# Designing a minibinder against a Parvarchaeum DUF424 protein

The target, a DUF424 domain-containing protein from Parvarchaeum: MAFSMKIHNKGESNEIIAVCDSALLGKTLNDDEKEIEFLVSPDFYGNETLEWDEIKIALIRGSNINIIGNDVVELASKEGIINQNNTIDINGIKHAQVYVI

The starting design, a 75-residue minibinder: RLDVVARLRIDASPEEEESPDGVYVAYRVTARSEDGEEYVVRVPVPAPSRGYLRHLEGQRAELTSDGRITFASAR

Modelled complex:
């Protein structure tokens, strides 16, 4: 399994850790029922092929995280980074977000 | 182990802030508890995407004891 990660606004209060399953990069997820069109943009999620061990620490330490993909969501849930009940489904693909106040 | 300290509903505000490089749009949404407490959350959505903000309206969220807000599954 390979993942992509990009850190936005690194070191700032509005820092975002964006991670996706690499297989999703560049795809548009269309959910007709929810009327969602979601681009898994390389500009937002990066354009990488990283292993879980390379991104896990960033997700654990991150304040605001945005992850999309059934593999990254499953792994993040196993590590206690997110709860799988705190996801939305976009055409069969899970998306999870965590925000710090 | 984190406790849920509040259950919230999302009242998605129309206020949008494009990131400086145009890579995402941050939506300023209000999450409100039954006790009337309000929290403003910036929700980044990759550009271009559609419908995500509309889908967030009325969704549930949870505030945990560490000061984090997460979205809960619908029902």

The site combined a largely hydrophobic patch, including the target's Ile16, Ile36, Phe38 and Phe44, with its C-terminal stretch from Gln97 to Ile101. The binder's last strand paired with that stretch through backbone hydrogen bonds, while its Tyr24, Pro44 and Pro46 covered Phe44. Tyr52, on the binder's helix, reached the target's Phe38, Ile88 and His95. Nothing was measured in the lab: both the structures and the effect of each mutation were computed.

1. The first mutant, p.Val23Ala, shortened a binder loop residue that rested against the target's Asp43 and Phe44. Predicted affinity was essentially unchanged, and the starting design stayed. Alanine kept Asp43 but let go of Phe44, while the binder's Asp21 gained a salt bridge to the target's Lys6. Either the lost contact mattered little or the new one offset it.

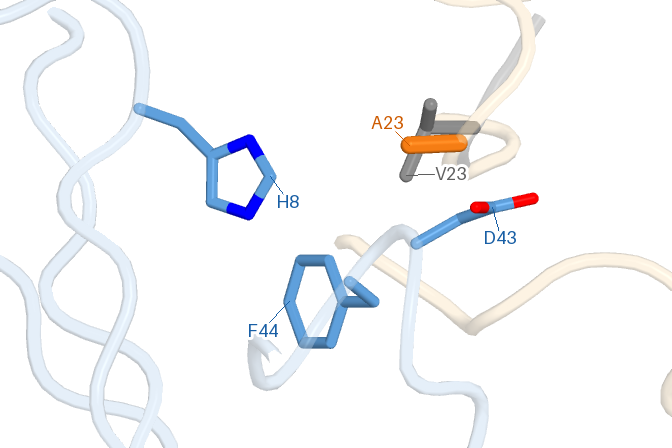
The p.Val23Ala mutation near the target's His8, Asp43 and Phe44, with the old side chain gray, the new one orange and target residues blue. Each close-up shows one of several predicted models, with close polar atoms joined by dashes; only those that persist from model to model count as bonds in the text.

2. The binder's Ser73, in the loop after the last strand, hydrogen-bonded to the backbone of the target's Asn85. With p.Ser73Phe, the calculation showed no real preference, so the mutation was left behind. The ring lay against the target's Thr87 and Ile88 instead, apparently an even trade of polar bonds for packing.

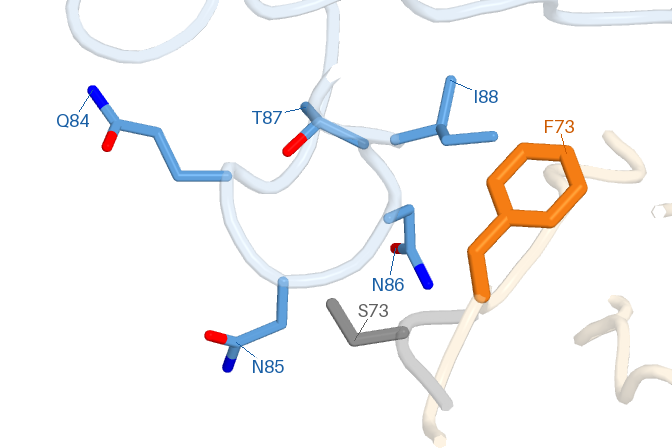
The p.Ser73Phe mutation beside the target's Gln84 through Ile88.

3. Next, p.Val45Pro replaced a residue in the binder's third strand that only grazed the target's Phe38. This mutant was a far poorer predicted binder, and no reliable bound arrangement emerged. Proline lacks a backbone NH and restricts the chain, so a third consecutive proline may have distorted the strand that presented its neighbors to the target.

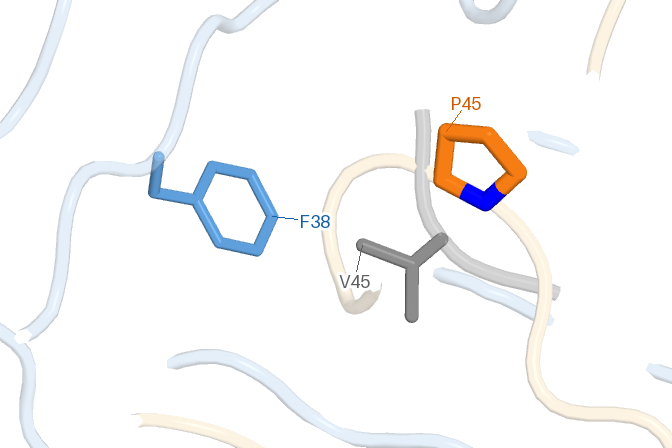
The p.Val45Pro mutation with the target's Phe38.

4. Two mutations came together, p.Ser65Ala and p.Gly67Arg. The binder's loop residue Ser65 had no lasting target contact, while Gly67, in the last strand, paired backbone to backbone with the target's Ile101. The mutant outperformed the start in silico and became the best design so far. Ala65 stayed out of contact, but Arg67 kept the pairing, packed against Ile101 and added a hydrogen bond to its backbone. Arginine plausibly suits a chain end, though neither mutation was tested alone.

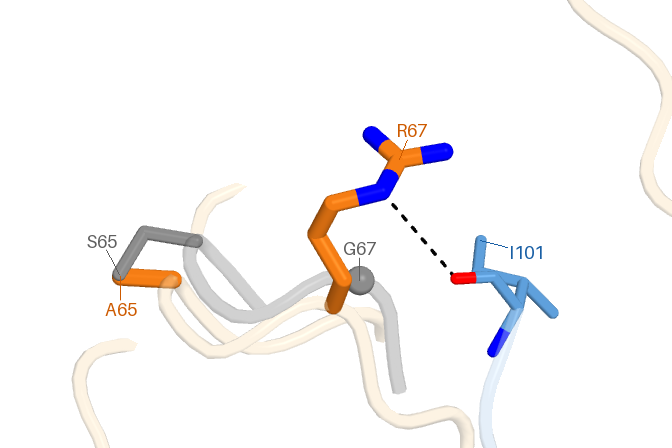
The p.Gly67Arg and p.Ser65Ala mutations with the target's Ile101.

5. Another pair was p.Pro46Ala with p.Ser49Trp. The binder's Pro46 sat on the target's Phe38 and Phe44, and Ser49, in the following loop, hydrogen-bonded to the backbone of the target's Leu39. Predicted affinity held level, and neither mutation was kept. Ala46 lost contact, while Trp49 retained the hydrogen bond and spread over the target's Phe38, Leu39, Phe44 and Tyr45. The large ring may have replaced the packing that proline had supplied.

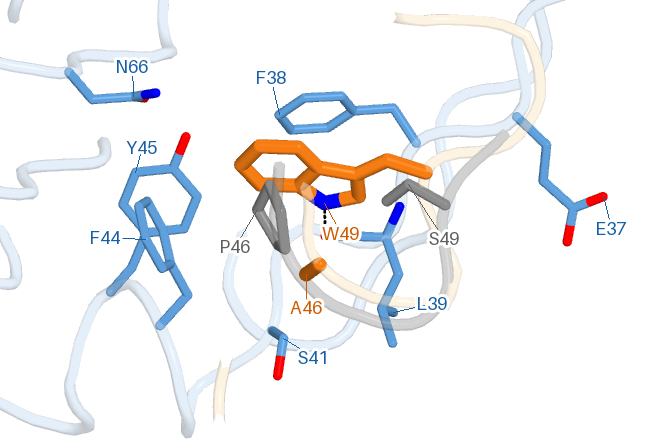
The p.Ser49Trp and p.Pro46Ala mutations near the target's Phe38, Leu39, Phe44 and Tyr45.

6. On the binder's helix, p.His55Arg changed a residue lying against the target's Lys34 and Ile36. The calculation disfavored it. Arginine still touched both but brought a positive charge close to Lys34, so repulsion is a likely cause. The binder's Tyr52 also lost its contact with the target's Ile90.

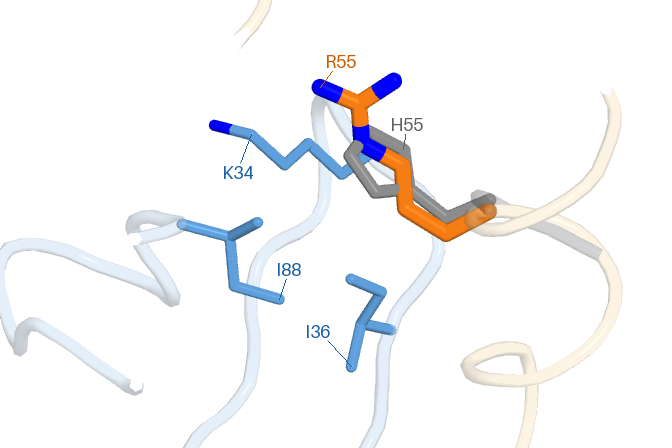
The p.His55Arg mutation with the target's Lys34, Ile36 and Ile88.

7. The binder's Pro44, in the third strand, touched the target's Ile16, Phe44 and Tyr99. Carrying p.Pro44Ala, the mutant was expected to be a stronger binder and took over as the best design so far. Of those contacts alanine kept only Phe44, but a backbone hydrogen bond to the target's Asn66, lost in mutant 4, returned. The binder's Arg42 also gained one to the target's Asn64. Removing the ring probably let the strand settle into better hydrogen-bonding geometry.

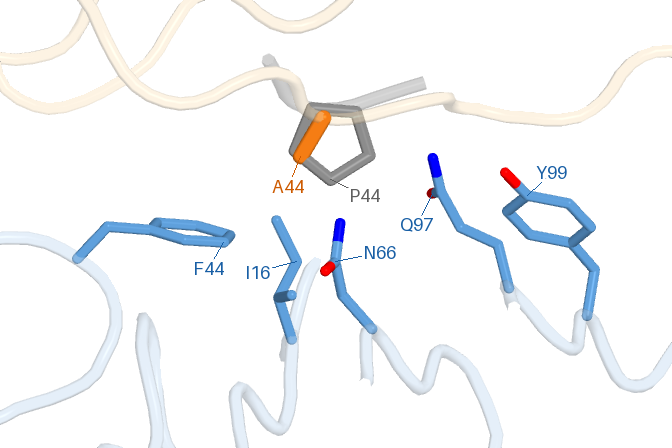
The p.Pro44Ala mutation among the target's Ile16, Phe44, Asn66, Gln97 and Tyr99.

8. In the binder's last strand, p.Ala72Val enlarged a residue that skimmed the target's Asn85, Asn86 and Thr87. The mutant performed about the same in silico and was set aside. Valine made equally faint contact, suggesting that this polar loop offered its extra methyl groups little to grip.

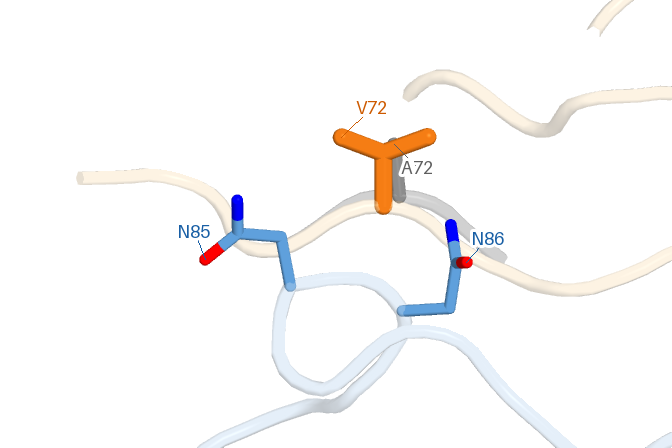
The p.Ala72Val mutation near the target's Asn85 and Asn86.

9. With p.Val23Asn, a polar amide replaced the binder valine that touched the target's Asp43 and Phe44. Predicted affinity decreased. Asparagine held only Asp43, and the binder's Pro48 and Ser49 lost their contacts with the target's Leu39. Alanine had given up Phe44 without penalty, so the amide's shape or polarity may have been the problem.

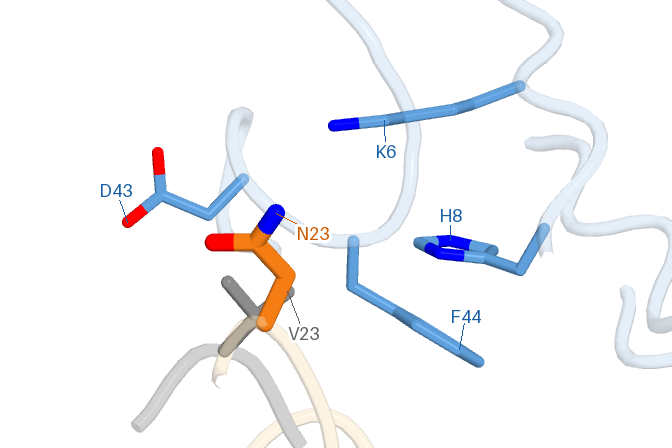
The p.Val23Asn mutation with the target's Lys6, His8, Asp43 and Phe44.

10. The binder's loop residue Pro48 leaned on the target's Leu39, and p.Pro48Tyr put an aromatic ring there. The mutant was neither a better nor a poorer predicted binder, and was dropped. Tyrosine met the same leucine and found no new partner, so the added bulk seemingly went unused.

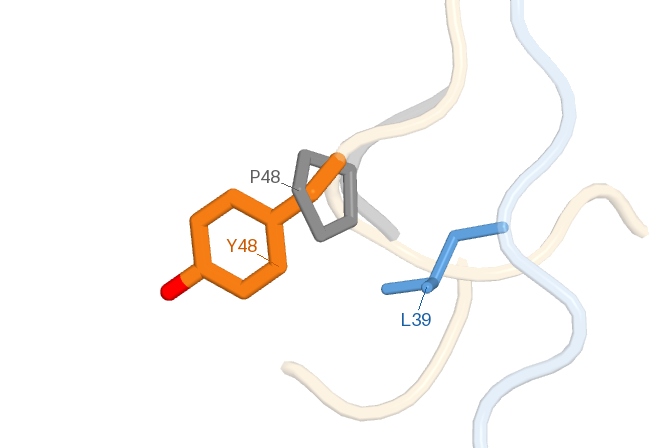
The p.Pro48Tyr mutation beside the target's Leu39.

11. In the same loop, p.Ala47Ser added a hydroxyl to a binder residue that brushed the target's Leu39 and Ser41. The calculation was indifferent, and alanine stayed. Serine remained at the fringe and formed no hydrogen bond to the target, which probably explains the lack of effect.

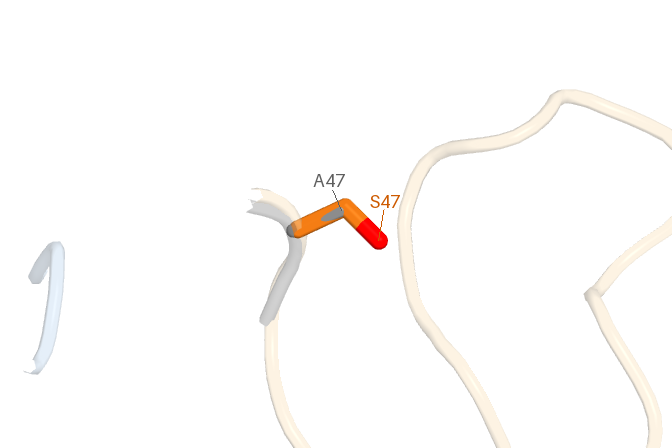
The p.Ala47Ser mutation, with no target residue near enough to draw.

12. Near the binder's N-terminus, p.Leu2Ala trimmed a side chain in light contact with the target's Gly80, Ile82 and Asn83. Predicted affinity hardly moved, and the best design so far stood. Alanine made no steady contact, implying that this peripheral leucine contributed little.

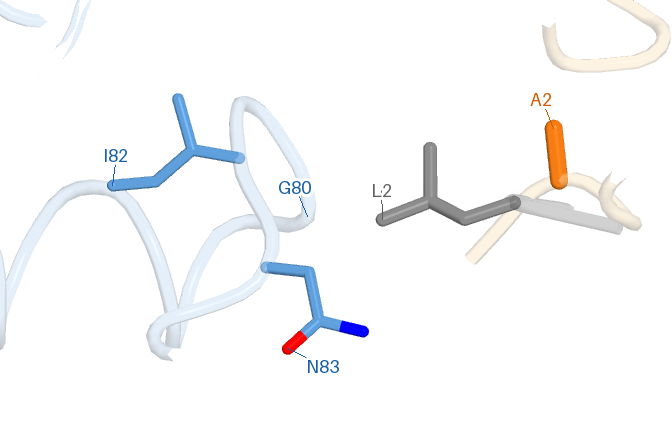
The p.Leu2Ala mutation with the target's Gly80, Ile82 and Asn83.

13. The p.Val23Leu mutation lengthened the binder side chain next to the target's Asp43 and Phe44 while keeping it hydrophobic. This mutant underperformed in silico. Leucine, too, touched Asp43 but not Phe44. Since alanine was tolerated and both asparagine and leucine were not, the position may lack room for a side chain reaching farther than valine.

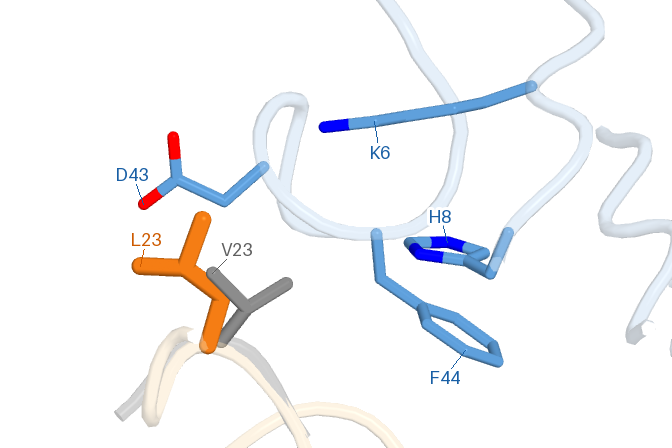
The p.Val23Leu mutation near the target's Lys6, His8, Asp43 and Phe44.

14. The binder's Gly51, early in the helix, lay just within reach of the target's Glu35 and Ile36. The p.Gly51Ile mutant was expected to be a weaker binder. Isoleucine found no stable target contact, and the neighboring Arg50 lost its salt bridge to the target's Glu37. That bridge had vanished harmlessly in other mutants, so a bulky, branched residue disturbing the helix start is a more plausible explanation.

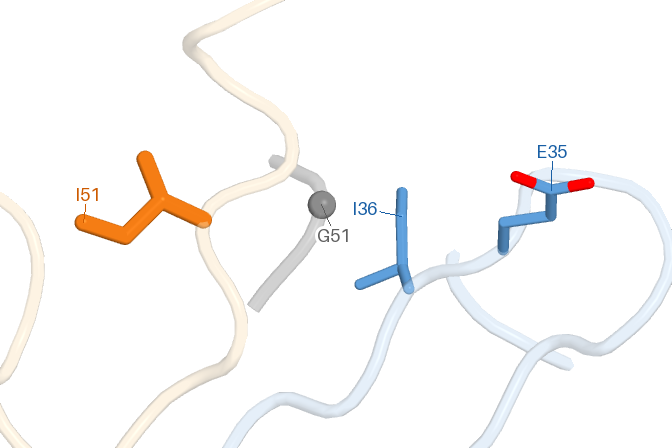
The p.Gly51Ile mutation with the target's Glu35 and Ile36.

15. Then p.Arg50Asn altered the binder's helix residue that held the target's Glu37 through both a backbone hydrogen bond and that salt bridge. Predicted affinity stayed about the same, so arginine remained. Asparagine preserved the backbone bond and made its own hydrogen bond to Glu37, suggesting that a positive charge was not required.

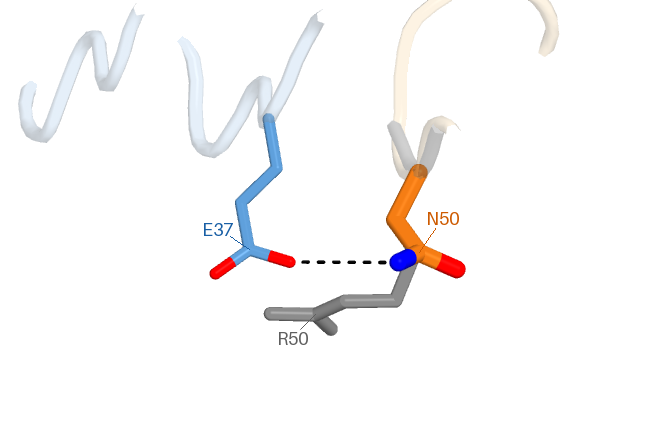
The p.Arg50Asn mutation beside the target's Glu37.

16. Also in the helix, p.Leu53Val shortened a binder residue with no persistent target contact. The calculation favored this mutant, making it the best design so far. Valine did not engage the target either, but the binder's Ala44, Ser49 and Tyr52 gained packing on the target's Ile16, Phe38 and Ile36, respectively. Meanwhile, Arg50 lost its bonds to the target's Glu37, and Tyr52 its bond to Gln97. The effect was presumably indirect, perhaps a shift in how the helix sat.

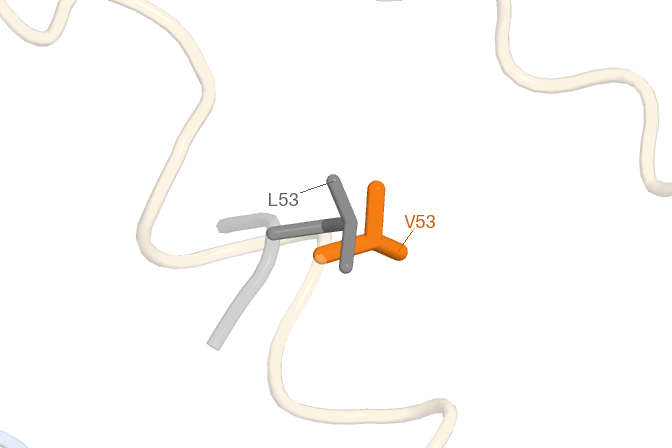
The p.Leu53Val mutation, with no target residue close enough to show.

17. Farther along the helix, p.Leu56Tyr replaced a binder residue in marginal contact with the target's Ile88 and Gln97. The mutant was a poorer predicted binder. Tyrosine packed on Ile88 and hydrogen-bonded to Gln97, but the binder's Val43 lost the target's Tyr99, and Arg42 its backbone bond to the target's Asn64. The larger ring may have wedged the third strand away.

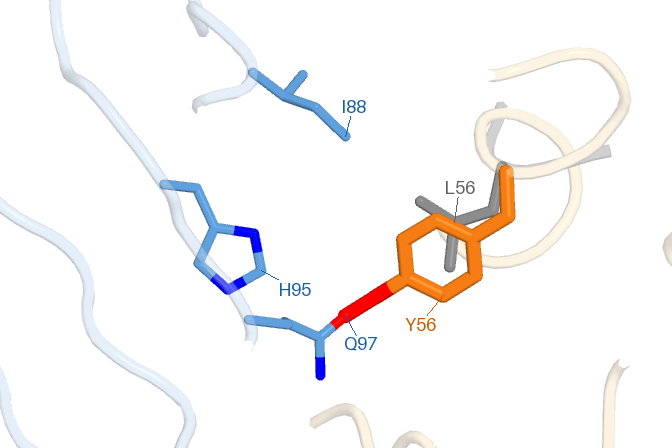
The p.Leu56Tyr mutation with the target's Ile88, His95 and Gln97.

18. This mutant combined p.Val23Ala, at the binder's contact with the target's Asp43 and Phe44, and p.Leu56Tyr, at its faint contact with Ile88 and Gln97. It underperformed the best design so far in silico. Ala23 kept only Asp43, Tyr56 packed on Ile88, and the binder's Val43 and Phe71 both left the target's Tyr99. Given the single mutants, the tyrosine was the likelier cause.

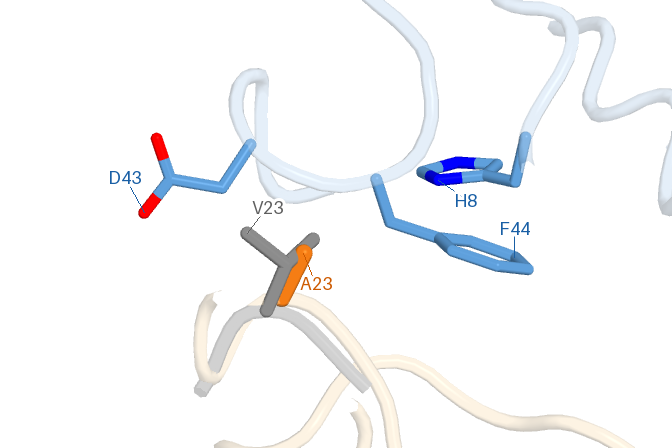
The p.Val23Ala mutation of this pair, with the target's His8, Asp43 and Phe44.

The best design overall was mutant 16, carrying p.Pro44Ala, p.Leu53Val, p.Ser65Ala and p.Gly67Arg. It was a far better predicted binder than the start, with a confidently modelled interface.

Its sequence: RLDVVARLRIDASPEEEESPDGVYVAYRVTARSEDGEEYVVRVAVPAPSRGYVRHLEGQRAELTADRRITFASAR

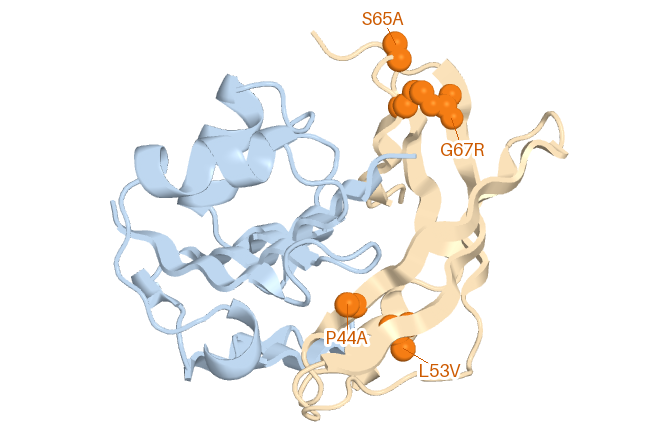
The final complex, with the target pale blue, the binder pale orange and side chains that differ from the start as orange spheres.

For this target, the predictions favor a binder that pairs with the C-terminal strand and covers the hydrophobic patch. In the final model, the binder's Arg67 and Ile69 bonded to the backbone of the target's Ile101 and Tyr99, while its Val41, Val43 and Phe71 packed on Tyr99. The binder's Tyr24 covered the target's His8, Ile16 and Phe44, Pro46 met Phe38 and Phe44, and Tyr52 spanned Ile36, Phe38, Ile88, Ile90 and His95. The two tyrosines were never mutated, so their importance is inferred from contacts.

Within the binder, the calculations favor alanine over proline at 44, valine over leucine at 53, arginine at 67 together with alanine at 65, and a compact valine or alanine at 23. Positions 2, 47, 48, 50, 72 and 73 each tolerated the substitution tried. The predictions argue against proline at 45 above all, and also against asparagine or leucine at 23, isoleucine at 51, tyrosine at 56, and arginine at 55 beside the target's Lys34.